Antibody Fv variants against endoribonuclease YoeB

Target, endoribonuclease YoeB from the Terrabacteria group: MKLVWHPDARDEYVGWQSGDRKVLKRINTLIRDIQRGDGGGIGKPELIEGDLSGWASRRITDEHRLVYRVTDSRGQIEILSCRHHYGDR

Starting Fv, numbered sequentially along each chain: VH: EVQLVESGAEVKKPGSSVKVSCKASGGSFRLVEISWVRQAPGQGLEWMGRIFPWRGTTRYAQKFQGRVTITADESTSTAYMELSSLRSEDTAVYYCARDSDDVFVYGMAYWGQGTTVTVSS VL: QSALTQPASVSGSLGQSVTISCTGTSSDVWNLNNLSWYQQHPGKAPNLMIYDSNRASGVSNRFSGSKSGNTASLTISGLQAEDEADYYCSSYTGSSGSVFGGGTKLTVL

Folding the sequences together gives this model.
Amino acid sequence: MKLVWHPDARDEYVGWQSGDRKVLKRINTLIRDIQRGDGGGIGKPELIEGDLSGWASRRITDEHRLVYRVTDSRGQIEILSCRHHYGDR
Amino acid sequence: EVQLVESGAEVKKPGSSVKVSCKASGGSFRLVEISWVRQAPGQGLEWMGRIFPWRGTTRYAQKFQGRVTITADESTSTAYMELSSLRSEDTAVYYCARDSDDVFVYGMAYWGQGTTVTVSS
Amino acid sequence: QSALTQPASVSGSLGQSVTISCTGTSSDVWNLNNLSWYQQHPGKAPNLMIYDSNRASGVSNRFSGSKSGNTASLTISGLQAEDEADYYCSSYTGSSGSVFGGGTKLTVL
């Protein structure tokens, strides 16, 4: 499965490289679990409702979520956000 | 079904600012990107920047960085582009454009009718 | 600045095929998967024709997109008079969002 980043999510990821490296390691661990497809579903996987219907989340920390979608027809894991909670704004 | 309606034509003096609006209807406003693209008379298309209303984040073409501000009001489904310190070479038609309903599929599928901005003394 | 190069003009006769090229200037960061094609008639807004080699809704199958290396191509078969227009490629770049090519004027002879 190809990993594809929204440009703004990529900026958040790069920001973690110079910030909290434990958060970066957690994000990488979640992505590897999603890529395997047979993992234990770490980070409390949830399907999101409302405007983000069709998207899923994994918990990075209390304040941060990995928001993503697996698009089998394109063979892609698409990352929409890796900073903040999707309900904050 | 998706429609983008822009504000009316403007005549401006050098050194002033212009703010063009783009009202969207017939689709999601929040989880899509709204771009602004301009075209000077007889010239090609020039991407100025975009807003992602869900995140409230913007990106601007380097040429316009510092002069352009793109905003959105989710309650009215309206995007705005403000260009400051106008010069005669800013005379152009200004389009708003919206991607398809999928932010991971690149392509500006819906366009406003265009707003003519004329900068003259 | 445009990182996409298009020929200024191309021409073809009614019923023939033409191909318009769009070449990226840097292969290190350019991703053809984020490229689209637009048609623009005089006095009108651009119209999305092709996104990532797929036809946009309602676009005739006479239009097709392809990619090889750092070059994308728009092919128009069975040329008709209404195909006479300006054509633009556009791509998401890794540096600052989107960019348009310089545009290609298609003349139908």

All structures and binding outcomes here were computed, and none was measured in an experiment.

The first variant was heavy Arg59Asn. In CDR-H2, the arginine had formed salt bridges with target Asp8 and Asp11, rested against target Pro7 and hydrogen-bonded to its backbone. Predicted binding versus the starting design: far weaker. The variant could not be placed reliably, probably because a short, neutral asparagine cannot replace those charge pairs. The start remained the parent.

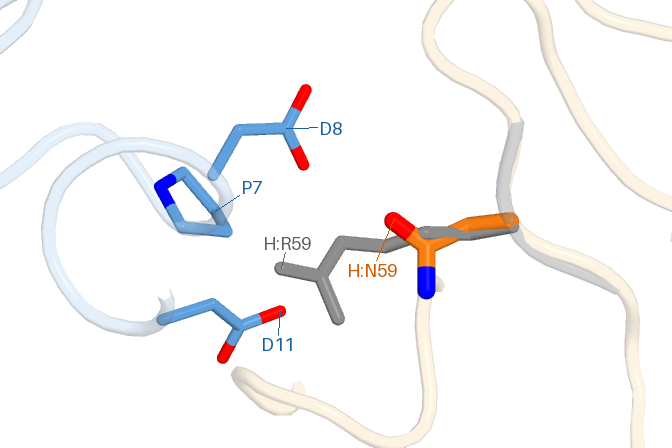
Heavy Arg59Asn overlaid on the parent pose near target Pro7, Asp8 and Asp11, with the old side chain gray, the new one orange and target residues blue. Throughout, dashed lines are the polar contacts of just the one model drawn; the discussion ignores those that don't recur across predictions.

Next came heavy Arg50Lys + heavy Phe104Ile. The arginine had paired with target Asp8, and the CDR-H3 phenylalanine had lain against target Val4, Trp5, His6, Trp55, Glu78, Ile79 and Leu80. This variant's predicted affinity sank far below the parent's. No dependable pose emerged. Lysine's shorter reach, the loss of the aromatic ring, or both could have been responsible.

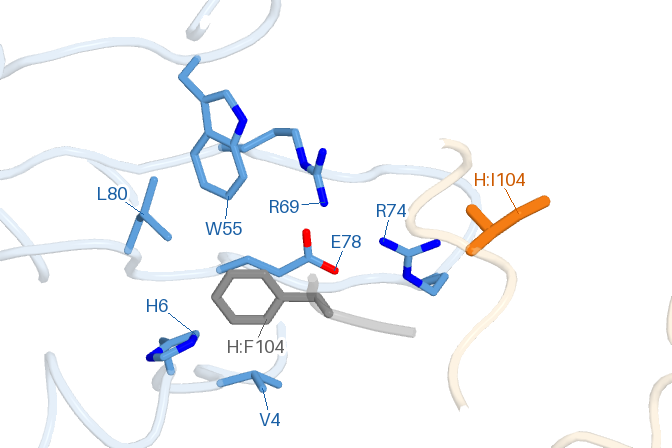
Heavy Phe104Ile overlaid on the parent pose near target Val4, His6, Trp55 and Leu80.

Heavy Asp99Asn changed a CDR-H3 residue that had no lasting contact with the target. It left the modelled hold on YoeB tighter than the parent's. Asparagine made no lasting contact either, and heavy Phe104 stopped touching target Ile79, so the contacts did not explain the gain. This variant became the parent.

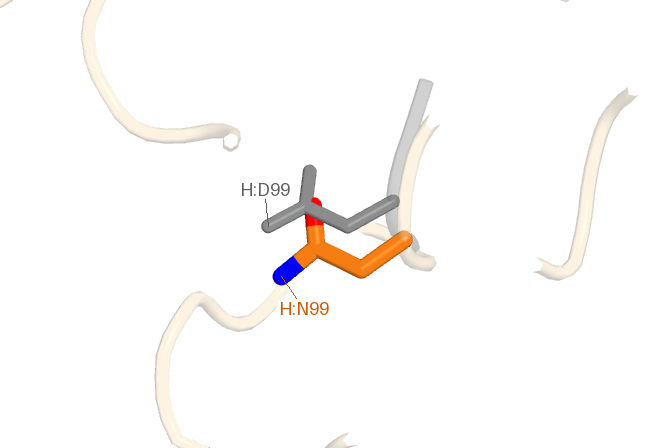
Heavy Asp99Asn, with no target residue close enough to draw.

In heavy Arg55Lys + light Gly94Ser, the CDR-H2 arginine had touched target Asp8, formed a salt bridge with Glu12 and hydrogen-bonded to Ser81, while lying near the target's positive Arg89. The CDR-L3 glycine had made no stable contact. The pair was expected to strengthen the complex. Lysine kept the salt bridge and hydrogen bond without the close approach to target Arg89, while serine found no steady partner. Reduced repulsion was a plausible reason, although neither mutation was tested alone. Both were carried forward.

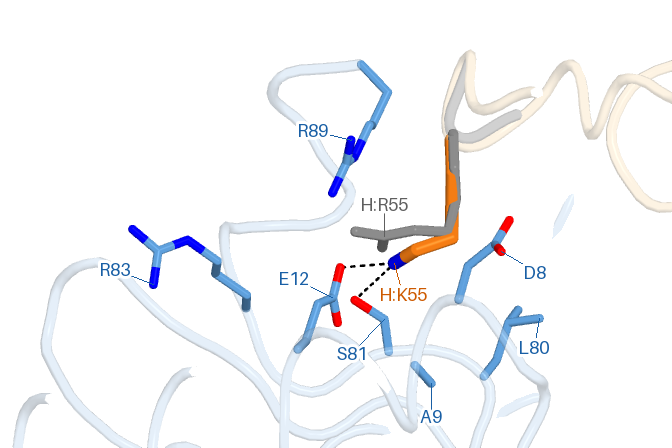
Heavy Arg55Lys near target Asp8, Glu12, Ser81 and Arg89.

Heavy Arg50Met replaced a CDR-H2 salt-bridge partner of target Asp8. Relative to the parent, it greatly weakened the predicted association. The binding geometry became uncertain. Methionine is long and flexible but uncharged, which suggested that length could not substitute for arginine's charged tip.

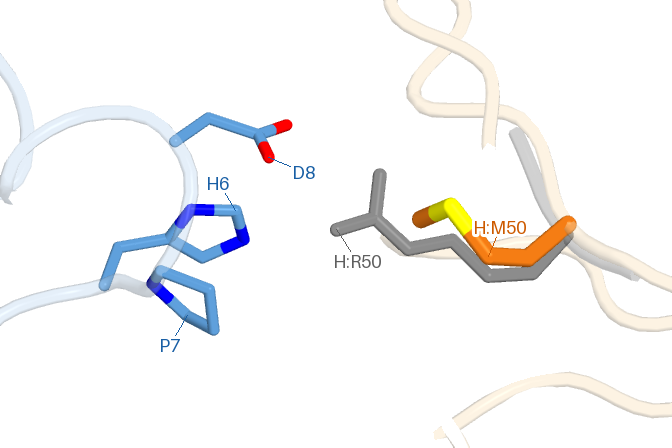
Heavy Arg50Met overlaid on the parent pose near target His6, Pro7 and Asp8.

Heavy Arg50Leu + heavy Asp102Thr changed the same arginine along with a CDR-H3 aspartate, which had paired with target Arg69 and Arg74 while sitting near the target's negative Glu78. Computed binding versus the parent: weaker. Leucine made no lasting contact, and threonine only grazed target Arg69. Lost salt bridges were the likely cost, but the contacts did not explain why the drop was smaller than with heavy Arg50Met.

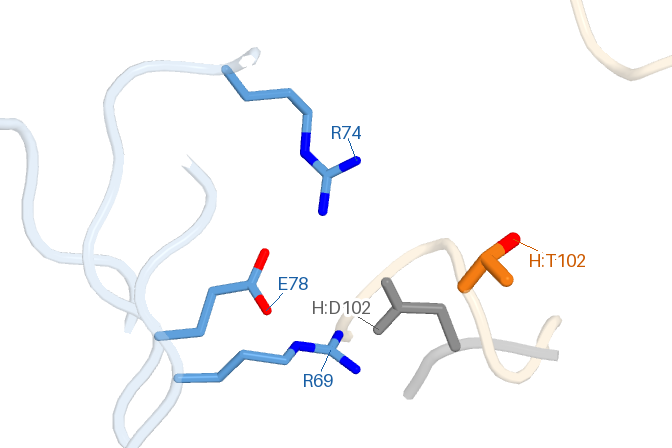
Heavy Asp102Thr near target Arg69, Arg74 and Glu78.

In heavy Arg30Thr + heavy Phe52Tyr, the CDR-H1 arginine had formed a salt bridge with target Asp51, and the CDR-H2 phenylalanine had sat against target His6 and Leu80. Predicted affinity fell far below the parent's. No trustworthy pose was obtained. The missing charge or a hydroxyl forced into a packed site might have been responsible.

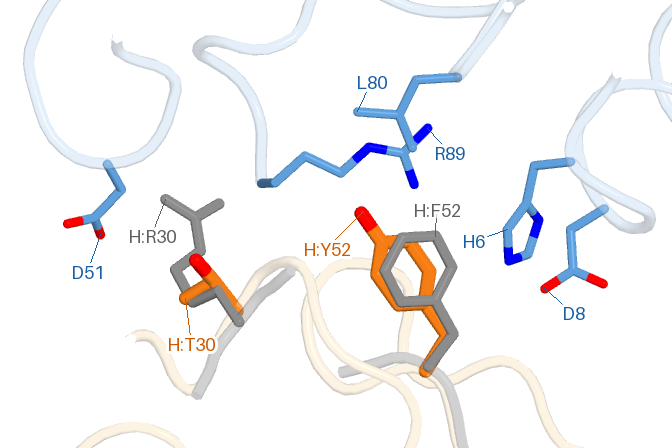
Heavy Phe52Tyr and heavy Arg30Thr overlaid on the parent pose near target His6, Asp8, Asp51 and Leu80.

Heavy Arg59Tyr + heavy Val103Tyr replaced the arginine that engaged target Pro7, Asp8 and Asp11, and a CDR-H3 valine that brushed target His6 and Leu80. The mutations left the modelled hold far looser than the parent's, with no reliable placement. Tyrosine cannot supply the positive charge that the aspartates probably favored, and the extra bulk in CDR-H3 may also have interfered.

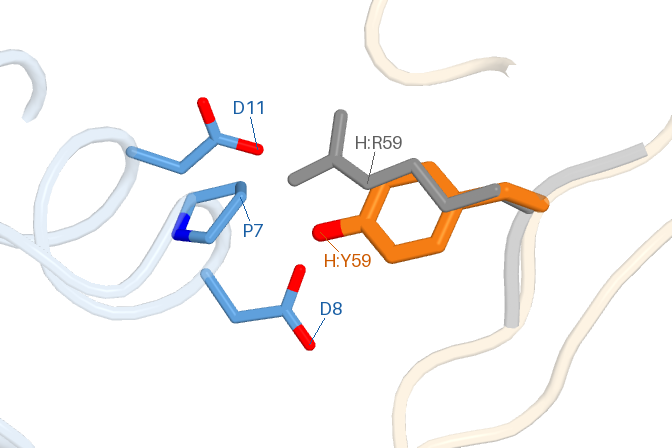
Heavy Arg59Tyr overlaid on the parent pose near target Pro7, Asp8 and Asp11.

Heavy Trp54Leu shrank a CDR-H2 side chain that had covered target Leu52, Leu80, Ser81 and Tyr86. It was expected to leave the complex about as stable as the parent's. Leucine still reached all of these except the serine, suggesting that a smaller hydrophobic group sufficed on this patch. The parent kept its tryptophan.

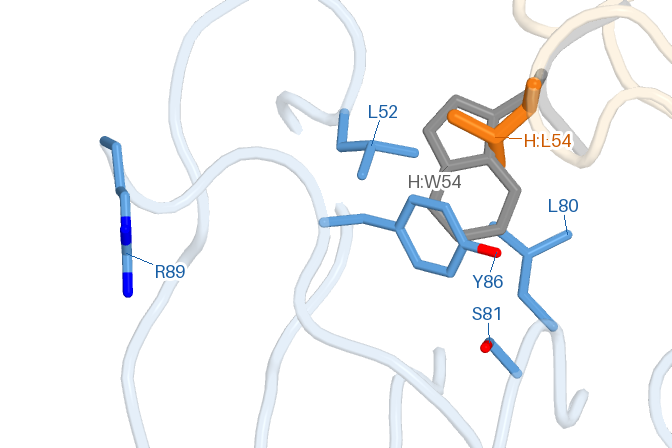
Heavy Trp54Leu near target Leu52, Leu80, Ser81 and Tyr86.

Heavy Arg50Asn + heavy Arg59Tyr exchanged the arginines that together had paired with target Asp8 and Asp11. Relative to the parent, they sharply weakened the computed association. The Fv had no well-defined position, probably because neutral side chains left this acidic patch without its countercharges.

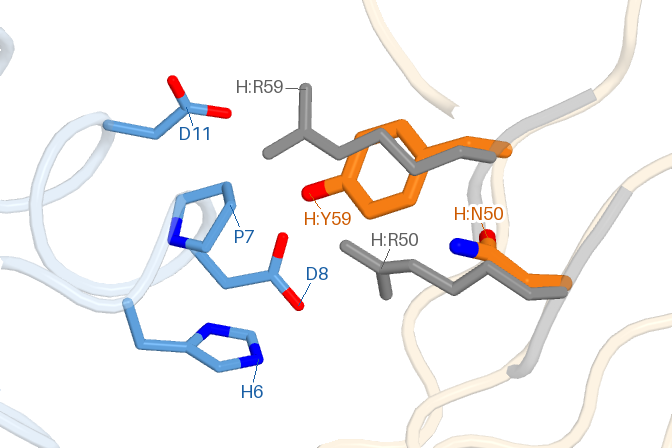
Heavy Arg59Tyr and heavy Arg50Asn overlaid on the parent pose near target His6, Pro7, Asp8 and Asp11.

In heavy Trp54Phe + heavy Phe104Asp, the tryptophan had covered the patch around target Leu52 and Tyr86, and the phenylalanine had contacted target Val4, Trp5, His6, Trp55, Glu78 and Leu80. Predicted binding versus the parent: far weaker. No credible pose remained. Since leucine had been tolerated at heavy position 54, the likelier cause was placing aspartate on a largely nonpolar surface beside target Glu78, though this was not tested separately.

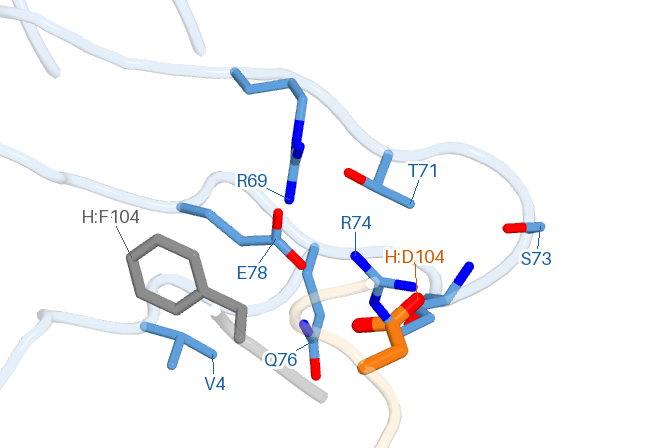
Heavy Phe104Asp overlaid on the parent pose near target Val4, Arg69, Arg74 and Glu78.

Heavy Lys55Val replaced the lysine that touched target Asp8, paired with target Glu12 and hydrogen-bonded to target Ser81. The variant's expected affinity dropped far below the parent's, and its pose was unresolved. A short, nonpolar valine presumably could provide neither the reach nor the charge this site favored.

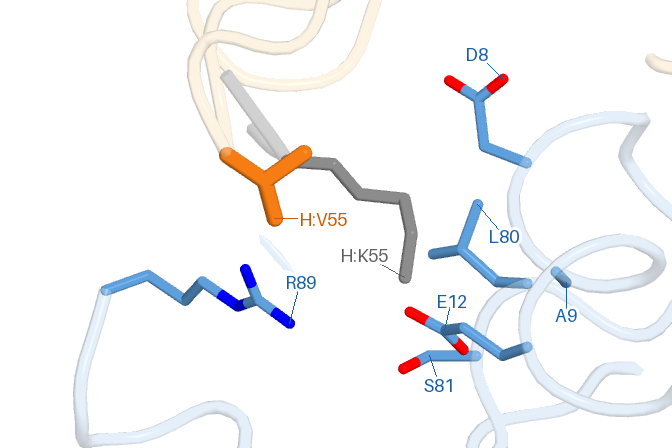
Heavy Lys55Val overlaid on the parent pose near target Asp8, Glu12 and Ser81.

Heavy Arg59Phe + heavy Val105Trp changed the arginine serving target Pro7, Asp8 and Asp11, and a CDR-H3 valine that skimmed target Arg74. They left the predicted grip much looser than the parent's. Phenylalanine found no stable partner, while tryptophan settled against target His6 and Pro7. Heavy Leu31 gained contact with target Trp55, but heavy Asp102 lost its salt bridges to target Arg69 and Arg74. The added packing apparently could not repay the lost charge pairs.

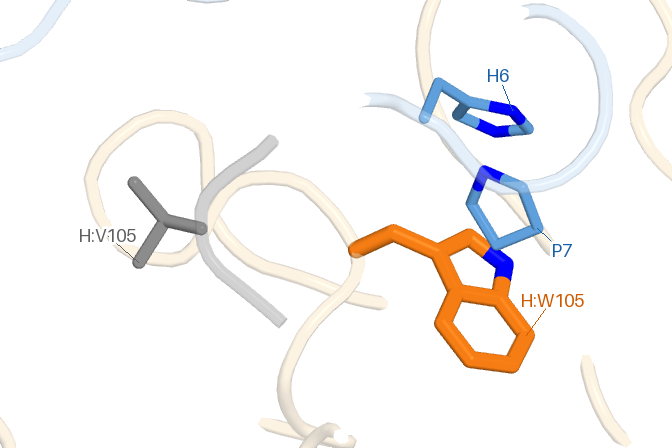
Heavy Val105Trp near target His6 and Pro7, with the parent overlaid on the variant's pose.

Heavy Trp54Ile + heavy Phe104Tyr revisited the tryptophan on the target's Leu52 patch and the phenylalanine on the surface around target Val4, His6 and Trp55. The pair was expected to weaken the complex greatly. The pose shifted, with isoleucine retaining target Leu52 and Tyr86 and tyrosine only target Trp55 and Leu80. Heavy Asp102 lost its salt bridges, while heavy Ser28 gained a hydrogen bond to target Asp51. Either the new hydroxyl or isoleucine's branched shape may have spoiled the fit.

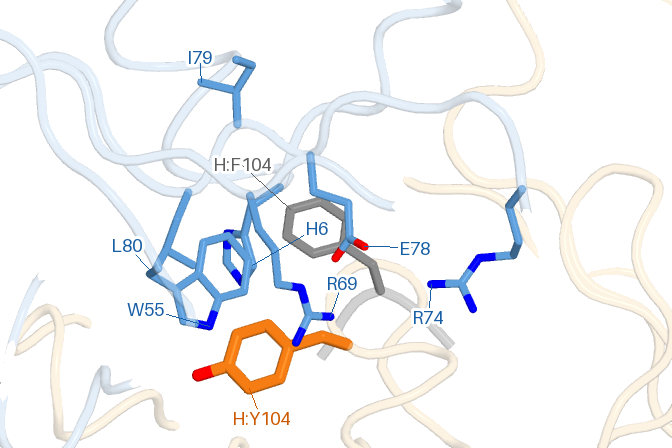
Heavy Phe104Tyr near target His6, Trp55, Glu78 and Leu80.

In heavy Glu33Ile + light Ser96Asp, the CDR-H1 glutamate had hydrogen-bonded to target His6, and the CDR-L3 serine had lightly touched target Pro7 and Arg10. Relative to the parent, the pair strengthened the predicted association. Isoleucine nestled against target His6 and Pro7, while aspartate made no lasting contact. Heavy Leu31 gained a backbone hydrogen bond to target His6 and contact with target Leu80, and heavy Arg50 now packed against target Asp8. Heavy Phe52, Trp54 and Lys55 lost their packing with target Leu80, Ser81 and Asp8, respectively. A better nonpolar fit around target His6 and Pro7 was a plausible reason, but the mutations were not separated. Both were kept.

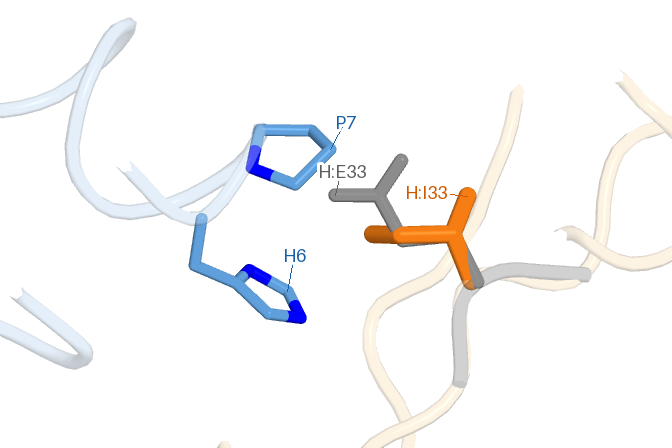
Heavy Glu33Ile near target His6 and Pro7, with the parent overlaid on the variant's pose.

The best design overall carried heavy Glu33Ile + heavy Arg55Lys + heavy Asp99Asn + light Gly94Ser + light Ser96Asp. It was predicted to bind far better than the start, through a confidently modelled interface.

Final Fv: VH: EVQLVESGAEVKKPGSSVKVSCKASGGSFRLVIISWVRQAPGQGLEWMGRIFPWKGTTRYAQKFQGRVTITADESTSTAYMELSSLRSEDTAVYYCARNSDDVFVYGMAYWGQGTTVTVSS VL: QSALTQPASVSGSLGQSVTISCTGTSSDVWNLNNLSWYQQHPGKAPNLMIYDSNRASGVSNRFSGSKSGNTASLTISGLQAEDEADYYCSSYTSSDGSVFGGGTKLTVL

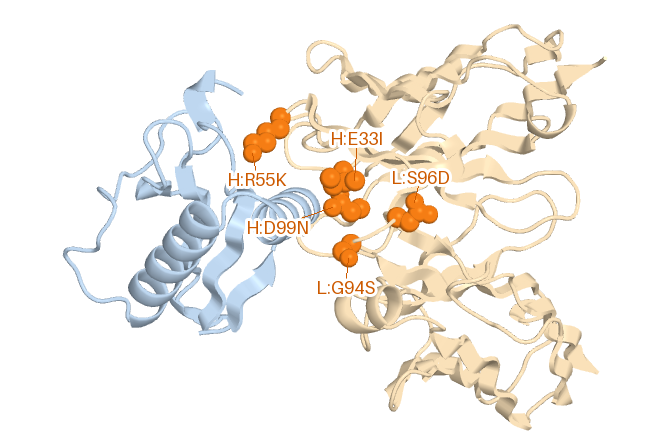
The whole final complex, with the target pale blue, the binder pale orange and side chains that differ from the start as orange spheres.

The predictions favored long, positive side chains facing target Asp8, Asp11 and Glu12: arginine at heavy positions 50 and 59, and lysine at heavy 55, where target Arg89 lay nearby. They also favored phenylalanine at heavy 104 against the surface around target Val4, His6 and Trp55, although that position was only changed in pairs. At heavy 54, either tryptophan or leucine served the hydrophobic patch of target Leu52, Leu80 and Tyr86.

Paired mutations gave more tentative support to heavy Ile33 and Phe52 against target His6, and to heavy Arg30 opposite target Asp51. In the final model, heavy Tyr106 and light Tyr92 added hydrogen bonds to the target's Trp5 backbone and Asp11, respectively, and light Ser94 touched target Val14. The predictions argued against neutralizing heavy 50, 55 or 59, even in exchange for extra packing elsewhere, and against a smaller, more polar or acidic residue at heavy 104.